The starting design is a 70-residue helical minibinder set against a bacterial DUF4440 domain-containing protein.

Target: MSKQQQDFKTFMKERQQVAAAYVSGDSGPLGRVVAQESPATFMSPGGGVVKGTKEVWSRYQQDAGRFEPGSTTELEVLDMAAGDTVAYWTGIQKAQARMKGEPEPVANKLRVTEVFRREGDSWKLVHRHADPLTEPKH

Starting binder: QRRLTVKERAKAEMRRLFNKYAPLMTEEEKSELNSLRFAMENARGPNIYAVFDRFMAYLASVLARAARDA

The predicted pose of the binder on its target:
Amino acid sequence: MSKQQQDFKTFMKERQQVAAAYVSGDSGPLGRVVAQESPATFMSPGGGVVKGTKEVWSRYQQDAGRFEPGSTTELEVLDMAAGDTVAYWTGIQKAQARMKGEPEPVANKLRVTEVFRREGDSWKLVHRHADPLTEPKH
Amino acid sequence: QRRLTVKERAKAEMRRLFNKYAPLMTEEEKSELNSLRFAMENARGPNIYAVFDRFMAYLASVLARAARDA
Repeated sequence: MSKQQQDFKTFMKERQQVAAAYVSGDSGPLGRVVAQESPATFMSPGGGVVKGTKEVWSRYQQDAGRFEPGSTTELEVLDMAAGDTVAYWTGIQKAQARMKGEPEPVANKLRVTEVFRREGDSWKLVHRHADPLTEPKH
Repeated sequence: QRRLTVKERAKAEMRRLFNKYAPLMTEEEKSELNSLRFAMENARGPNIYAVFDRFMAYLASVLARAARDA
């Protein structure tokens, strides 16, 4: 395992903690992970695309505001790789989402791919693609 | 009294249908329908209709499967 691959594997433990804060309505930790210098894109579970470093960050903050404390999430990494300046993971994000206006938690699964670029000594989130996990019925 | 937005109406209808047909659903089907309800929170503009249509299409397939199993 290369030095960058091991470093990114360790970083993914932080990414899990950042996701846990986010689904409870706290986007503060994510604010330290989003790209500052690189362009960013976000393909949300609801569809559409957000492009731009500031625009993507603003959208993450808005979306976090719809969650309430007591939500949980888990990132199941199906594959990941890292080079010197770019890394990615892809997998399933499971959540028990407590959302404003919903009387019960909404248990859901998303297909997720995220791309990171190196900015200084940090991995920064430059792309997230999330989509509901569904399969056709027979 | 305040009128509901299109999104608020769509969320309420998805919740109503989920609760109505939940007894016919497998756990996997519940999870998939709930993932589409979660997606609605992130939907804006025309995508509200697209997410609602995905939910309705999936629910229709669930009801068809349940009818075959009966």

Nothing here is measured in the lab: the structures and the effect of each mutation are computed predictions.

The binder's second helix supplies most of the interface, with F38 settled among mainly hydrophobic target residues. Its first helix reaches target E102 through R15, and its third runs alongside the target's C-terminal tail. Each variant is compared with the reference, the best design so far, beginning with this one.

## Variant 1: E32S

The predicted outcome for E32S is a large loss of affinity. In helix 2, the glutamate rests against target T134 and hydrogen-bonds to the backbone of target E135, despite their like charges. The serine variant cannot be placed reliably, so which contacts survive is unknown.

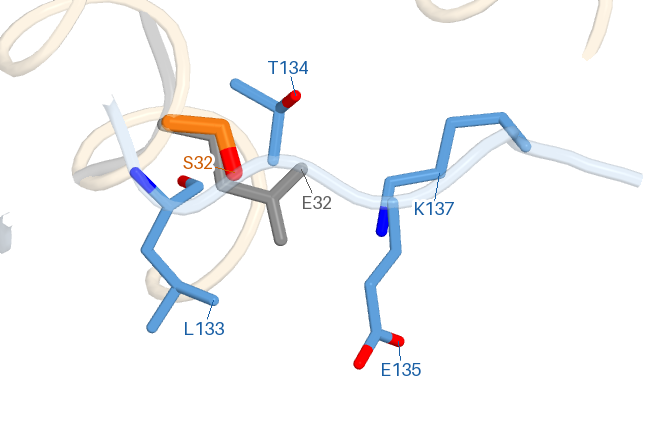
E32S overlaid on the reference pose, with the old side chain gray, the new one orange, and target L133, T134, E135 and K137 blue. These views use one predicted model apiece and draw its polar contacts as dashes; the discussion ignores those that don't recur across predictions.

## Variant 2: R68Q

If I had to sum up the prediction for R68Q in a word, it would be worse. The arginine, near the end of helix 3, hydrogen-bonds to the backbone of target H138. Glutamine may be too short to hold the tail, though the variant's pose is uncertain.

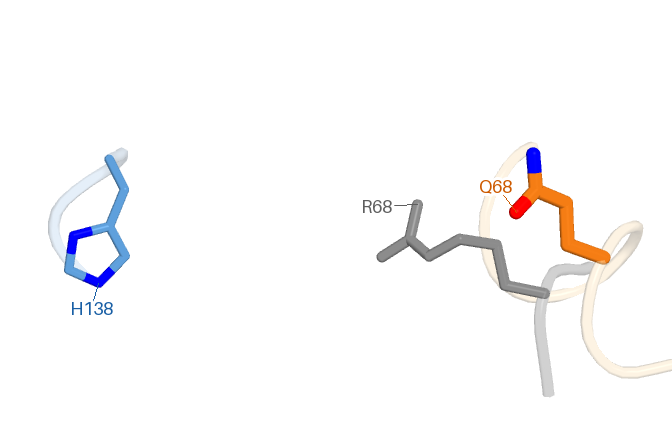
R68Q beside target H138.

## Variant 3: E32Q

In this model, E32Q appears to leave the binder far worse at binding. Glutamine keeps the shape that fits against target T134 and removes the charge near target E135, yet no dependable pose emerges. The starting contacts do not explain this.

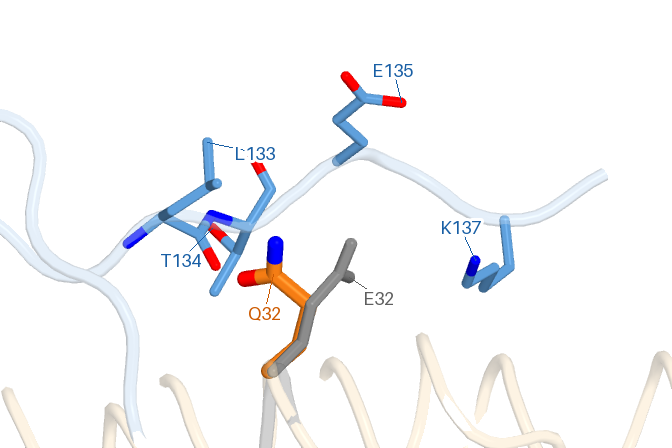
E32Q overlaid on the reference pose, near target T134, E135 and K137.

## Variant 4: R37S

R37S on the binder: predicted binding is sharply down against the reference. This helix 2 arginine forms a salt bridge with target E102. Serine has neither the charge nor the reach for that, which may be why the binder no longer settles convincingly.

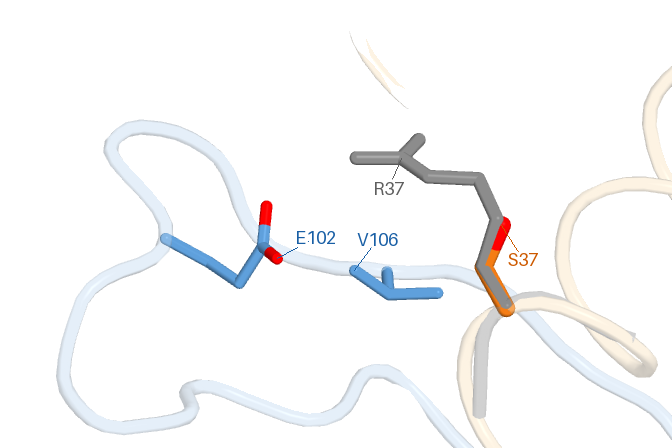
R37S superimposed on the reference pose, with target E102 and V106.

## Variant 5: E32H

For E32H, the prediction is a large loss of affinity. A ring replaces the flexible side chain beside target T134 and E135, and the placement becomes unreliable. In the starting design, simply removing the acid here does not seem to help.

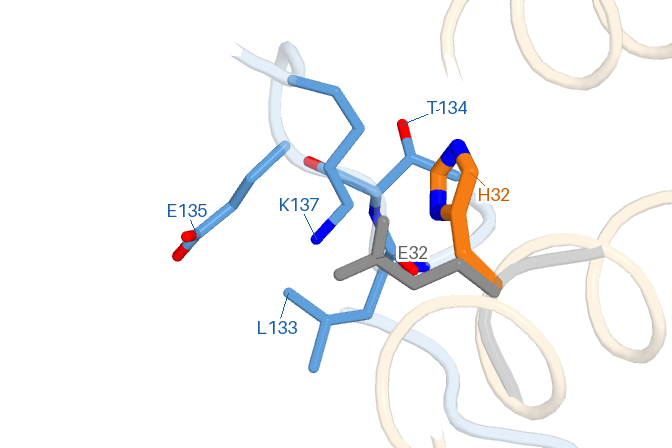
E32H laid onto the reference pose, beside target T134, E135 and K137.

## Variant 6: F38T

Summed up briefly, F38T is predicted to be much worse. The phenylalanine nestles among target P45, F67, A97, M99, N108 and L110. Small, polar threonine probably leaves that pocket underfilled, although there is no trustworthy pose to inspect.

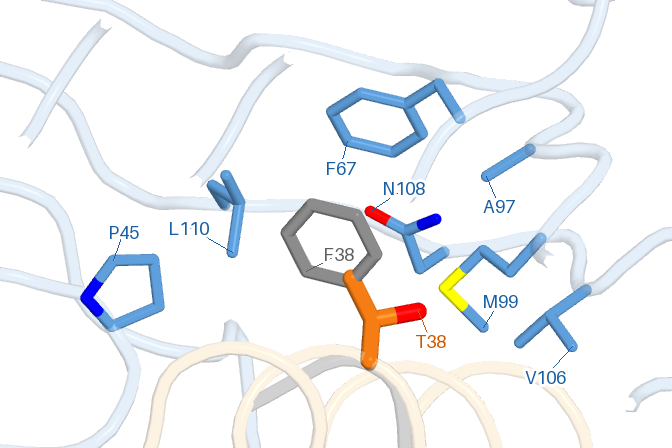
F38T overlaid on the reference pose, among target P45, F67, A97, M99, N108 and L110.

## Variant 7: R54L

As modelled, R54L leaves the binder much poorer at binding. From helix 3, the arginine pairs with target D131 and leans on target P132. Leucine could offer packing but no salt bridge, a plausible reason the binder finds no clear position.

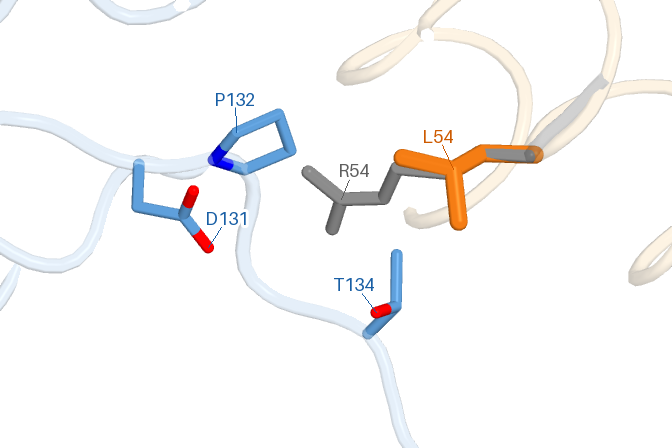
R54L laid onto the reference pose, with target D131, P132 and T134.

## Variant 8: E28K

With E28K on the binder, computed binding falls far below the reference. This helix 2 glutamate makes no consistent contact with the target, and the variant's placement is uncertain, so the contacts offer no explanation.

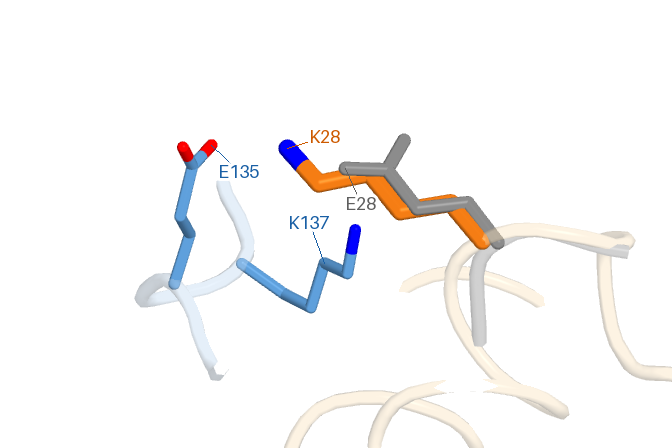
E28K superimposed on the reference pose, with target E135 and K137.

## Variant 9: F38Y

The expected outcome for F38Y is a large loss of affinity. Tyrosine adds only a hydroxyl, but burying it near target F67, M99 and L110 could crowd the pocket or leave it without a hydrogen-bond partner. The pose is too doubtful to tell.

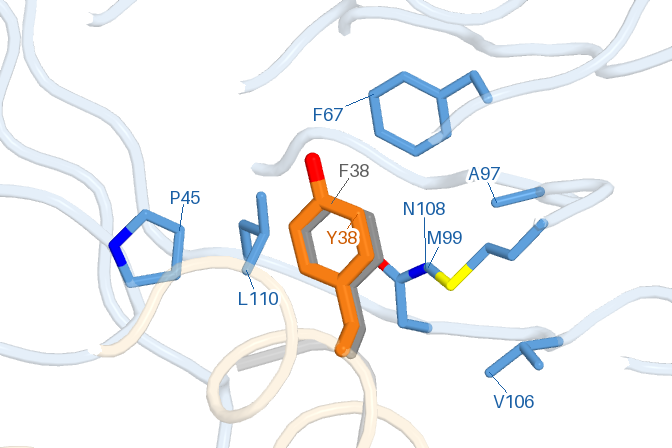
F38Y among target P45, F67, A97, M99, N108 and L110.

## Variant 10: R54K

My one-word reading of the R54K prediction is worse. Lysine keeps the charge that pairs with target D131, though this variant also lacks a reliable pose. The drop is smaller than with leucine, suggesting that both charge and arginine's geometry matter in the starting design.

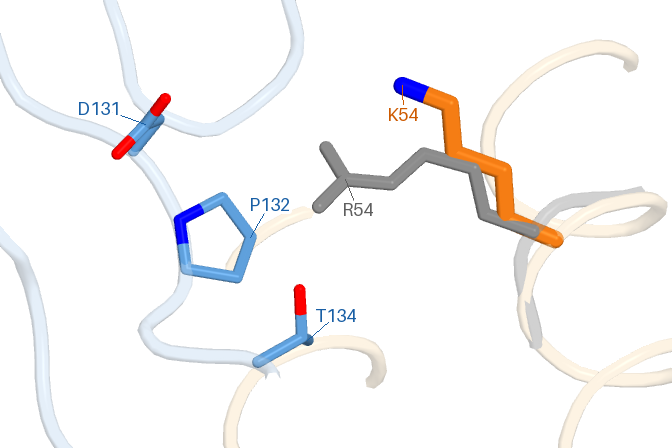
R54K with target D131, P132 and T134.

## Variant 11: R65P

In this model, R65P appears to weaken binding greatly. The arginine only grazes target H138, so there is little contact to lose. More likely, proline disrupts the end of helix 3, though the variant's structure is too uncertain to confirm it.

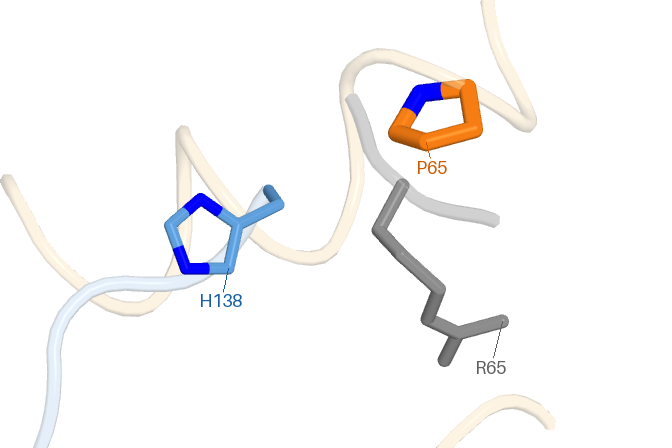
R65P overlaid on the reference pose, near target H138.

## Variant 12: N34Q

N34Q on the binder: predicted binding is steeply down from the reference. The helix 2 asparagine lies against target V106. An extra methylene may not fit there, but without a credible pose that remains a guess.

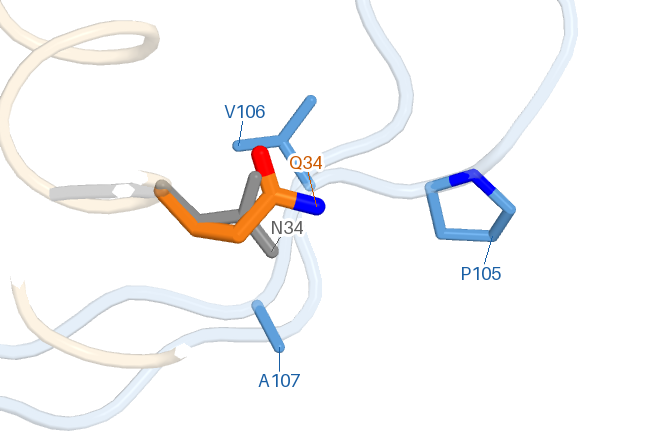
N34Q laid onto the reference pose, beside target P105, V106 and A107.

## Variant 13: N42F

The predicted outcome for N42F is a large gain of affinity. At the end of helix 2, the asparagine touches target P45, and its backbone hydrogen-bonds to target R59. Phenylalanine keeps that bond and packs against target D63, R66 and F67. Since binder F38 also meets target F67, the ring probably extends the same hydrophobic patch.

Elsewhere, binder K11 gains a hydrogen bond to the backbone of target K100 and contact with target E102. The N42F design becomes the reference.

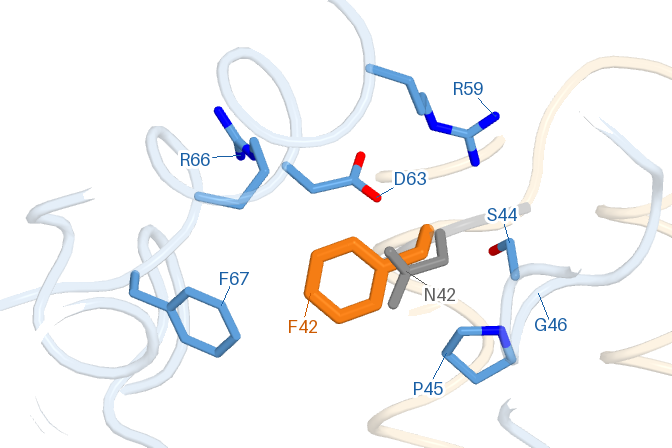
N42F with target P45, R59, D63, R66 and F67.

## Variant 14: A43E

If I had to sum up A43E, I would call it far worse in the model. The alanine, in the loop after helix 2, sits against target G46. Glutamate keeps that contact and adds hydrogen bonds to target S44 and the G46 backbone, while binder Y58 and R68 gain contacts with the target's tail.

However, binder K11 loses its hold on target K100 and E102, and binder N47 leaves target G47. I infer that fitting a larger, charged group here shifts the binder and costs more than the new bonds repay.

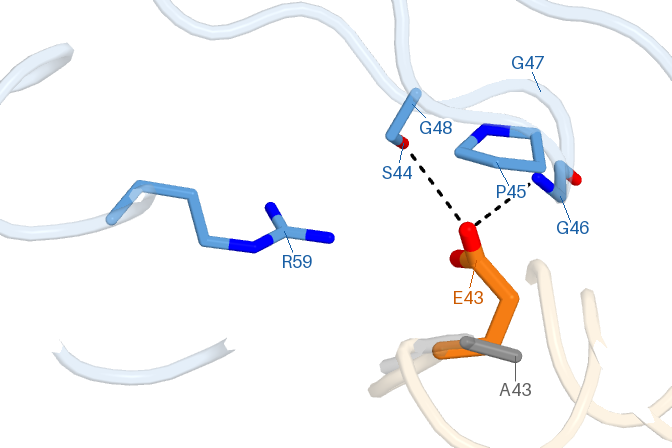
A43E beside target S44, P45, G46 and G47.

## Variant 15: E32S with F42 present

In this model, E32S now appears to leave the binder better at binding. In the reference, binder E32 touches target T134, hydrogen-bonds to the backbone of target E135 and forms a salt bridge with target K137. Serine gives up the bridge but keeps the rest. Binder Y58 moves its hydrogen bond from target K137 to the E135 backbone, and binder K11 stops packing against target E102.

The same mutation is strongly unfavorable in the starting design, so perhaps F42 anchors the binder well enough for the tail contacts to rearrange. N42F/E32S becomes the reference.

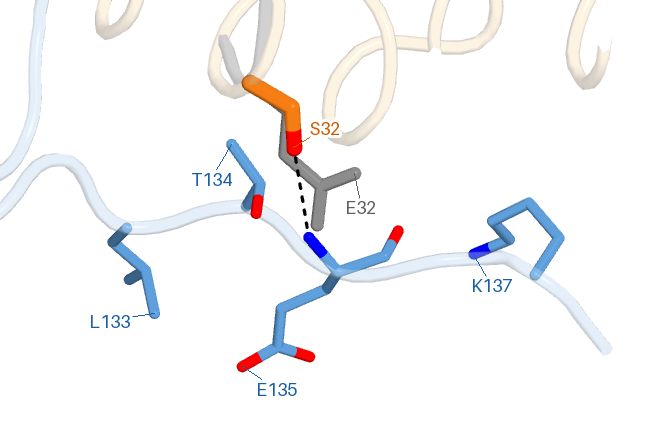
E32S with target L133, T134, E135 and K137.

## Variant 16: S32L

With S32L on the binder, predicted binding is down against the reference. Leucine still touches target T134, but its side chain cannot hydrogen-bond to the backbone of target E135. Binder Y58 also loses its bond to that backbone, and binder A39 parts from target P132. A small polar group seems to suit this arrangement better.

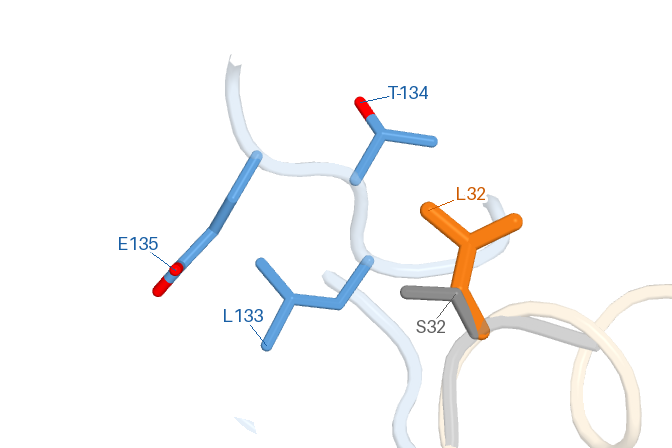
S32L beside target L133, T134 and E135.

## Variant 17: E28D

For E28D, the prediction is essentially no change in affinity. The glutamate lies near the like charge of target E135, and aspartate makes contact with that residue. Binder E29 gains a salt bridge with target K137, while binder R65 brings a positive charge near the same lysine. These effects may cancel, and the reference stays.

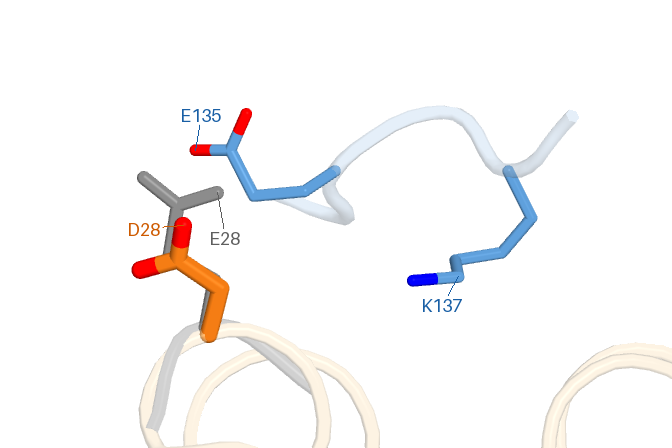
E28D with target E135 and K137.

## What the predictions favor

The best design is N42F/E32S, with a confidently modelled interface and far better predicted binding than the start.

Final binder: QRRLTVKERAKAEMRRLFNKYAPLMTEEEKSSLNSLRFAMEFARGPNIYAVFDRFMAYLASVLARAARDA

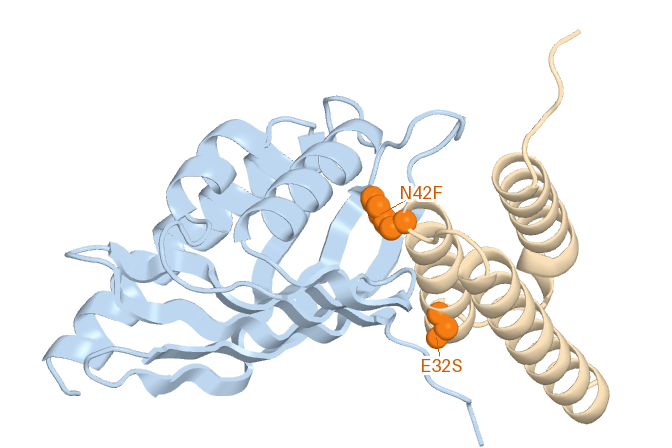
The final complex, with the target pale blue, the binder pale orange and the N42F/E32S side chains as orange spheres.

The predictions favor an interface carried by binder helix 2, with phenylalanines at 38 and 42 gathered around target F67. Beside them, binder R15 and R37 pair with target E102, and binder E41 with target R66, although of these only R37 is probed by mutation. With F42 present, serine is preferred at binder position 32, where it hydrogen-bonds to the backbone of the target's tail. Alanine suits binder position 43, and asparagine fares better than glutamine at 34. Binder R54 and R68 matter in the starting design, though neither is among the final contacts.

On the binder, the predictions argue against threonine or tyrosine at 38, serine at 37, glutamate at 43, leucine at 32, lysine at 28 and proline at 65. Most of these preferences come from the starting design, and E32S shows that they can change once the rest of the interface does.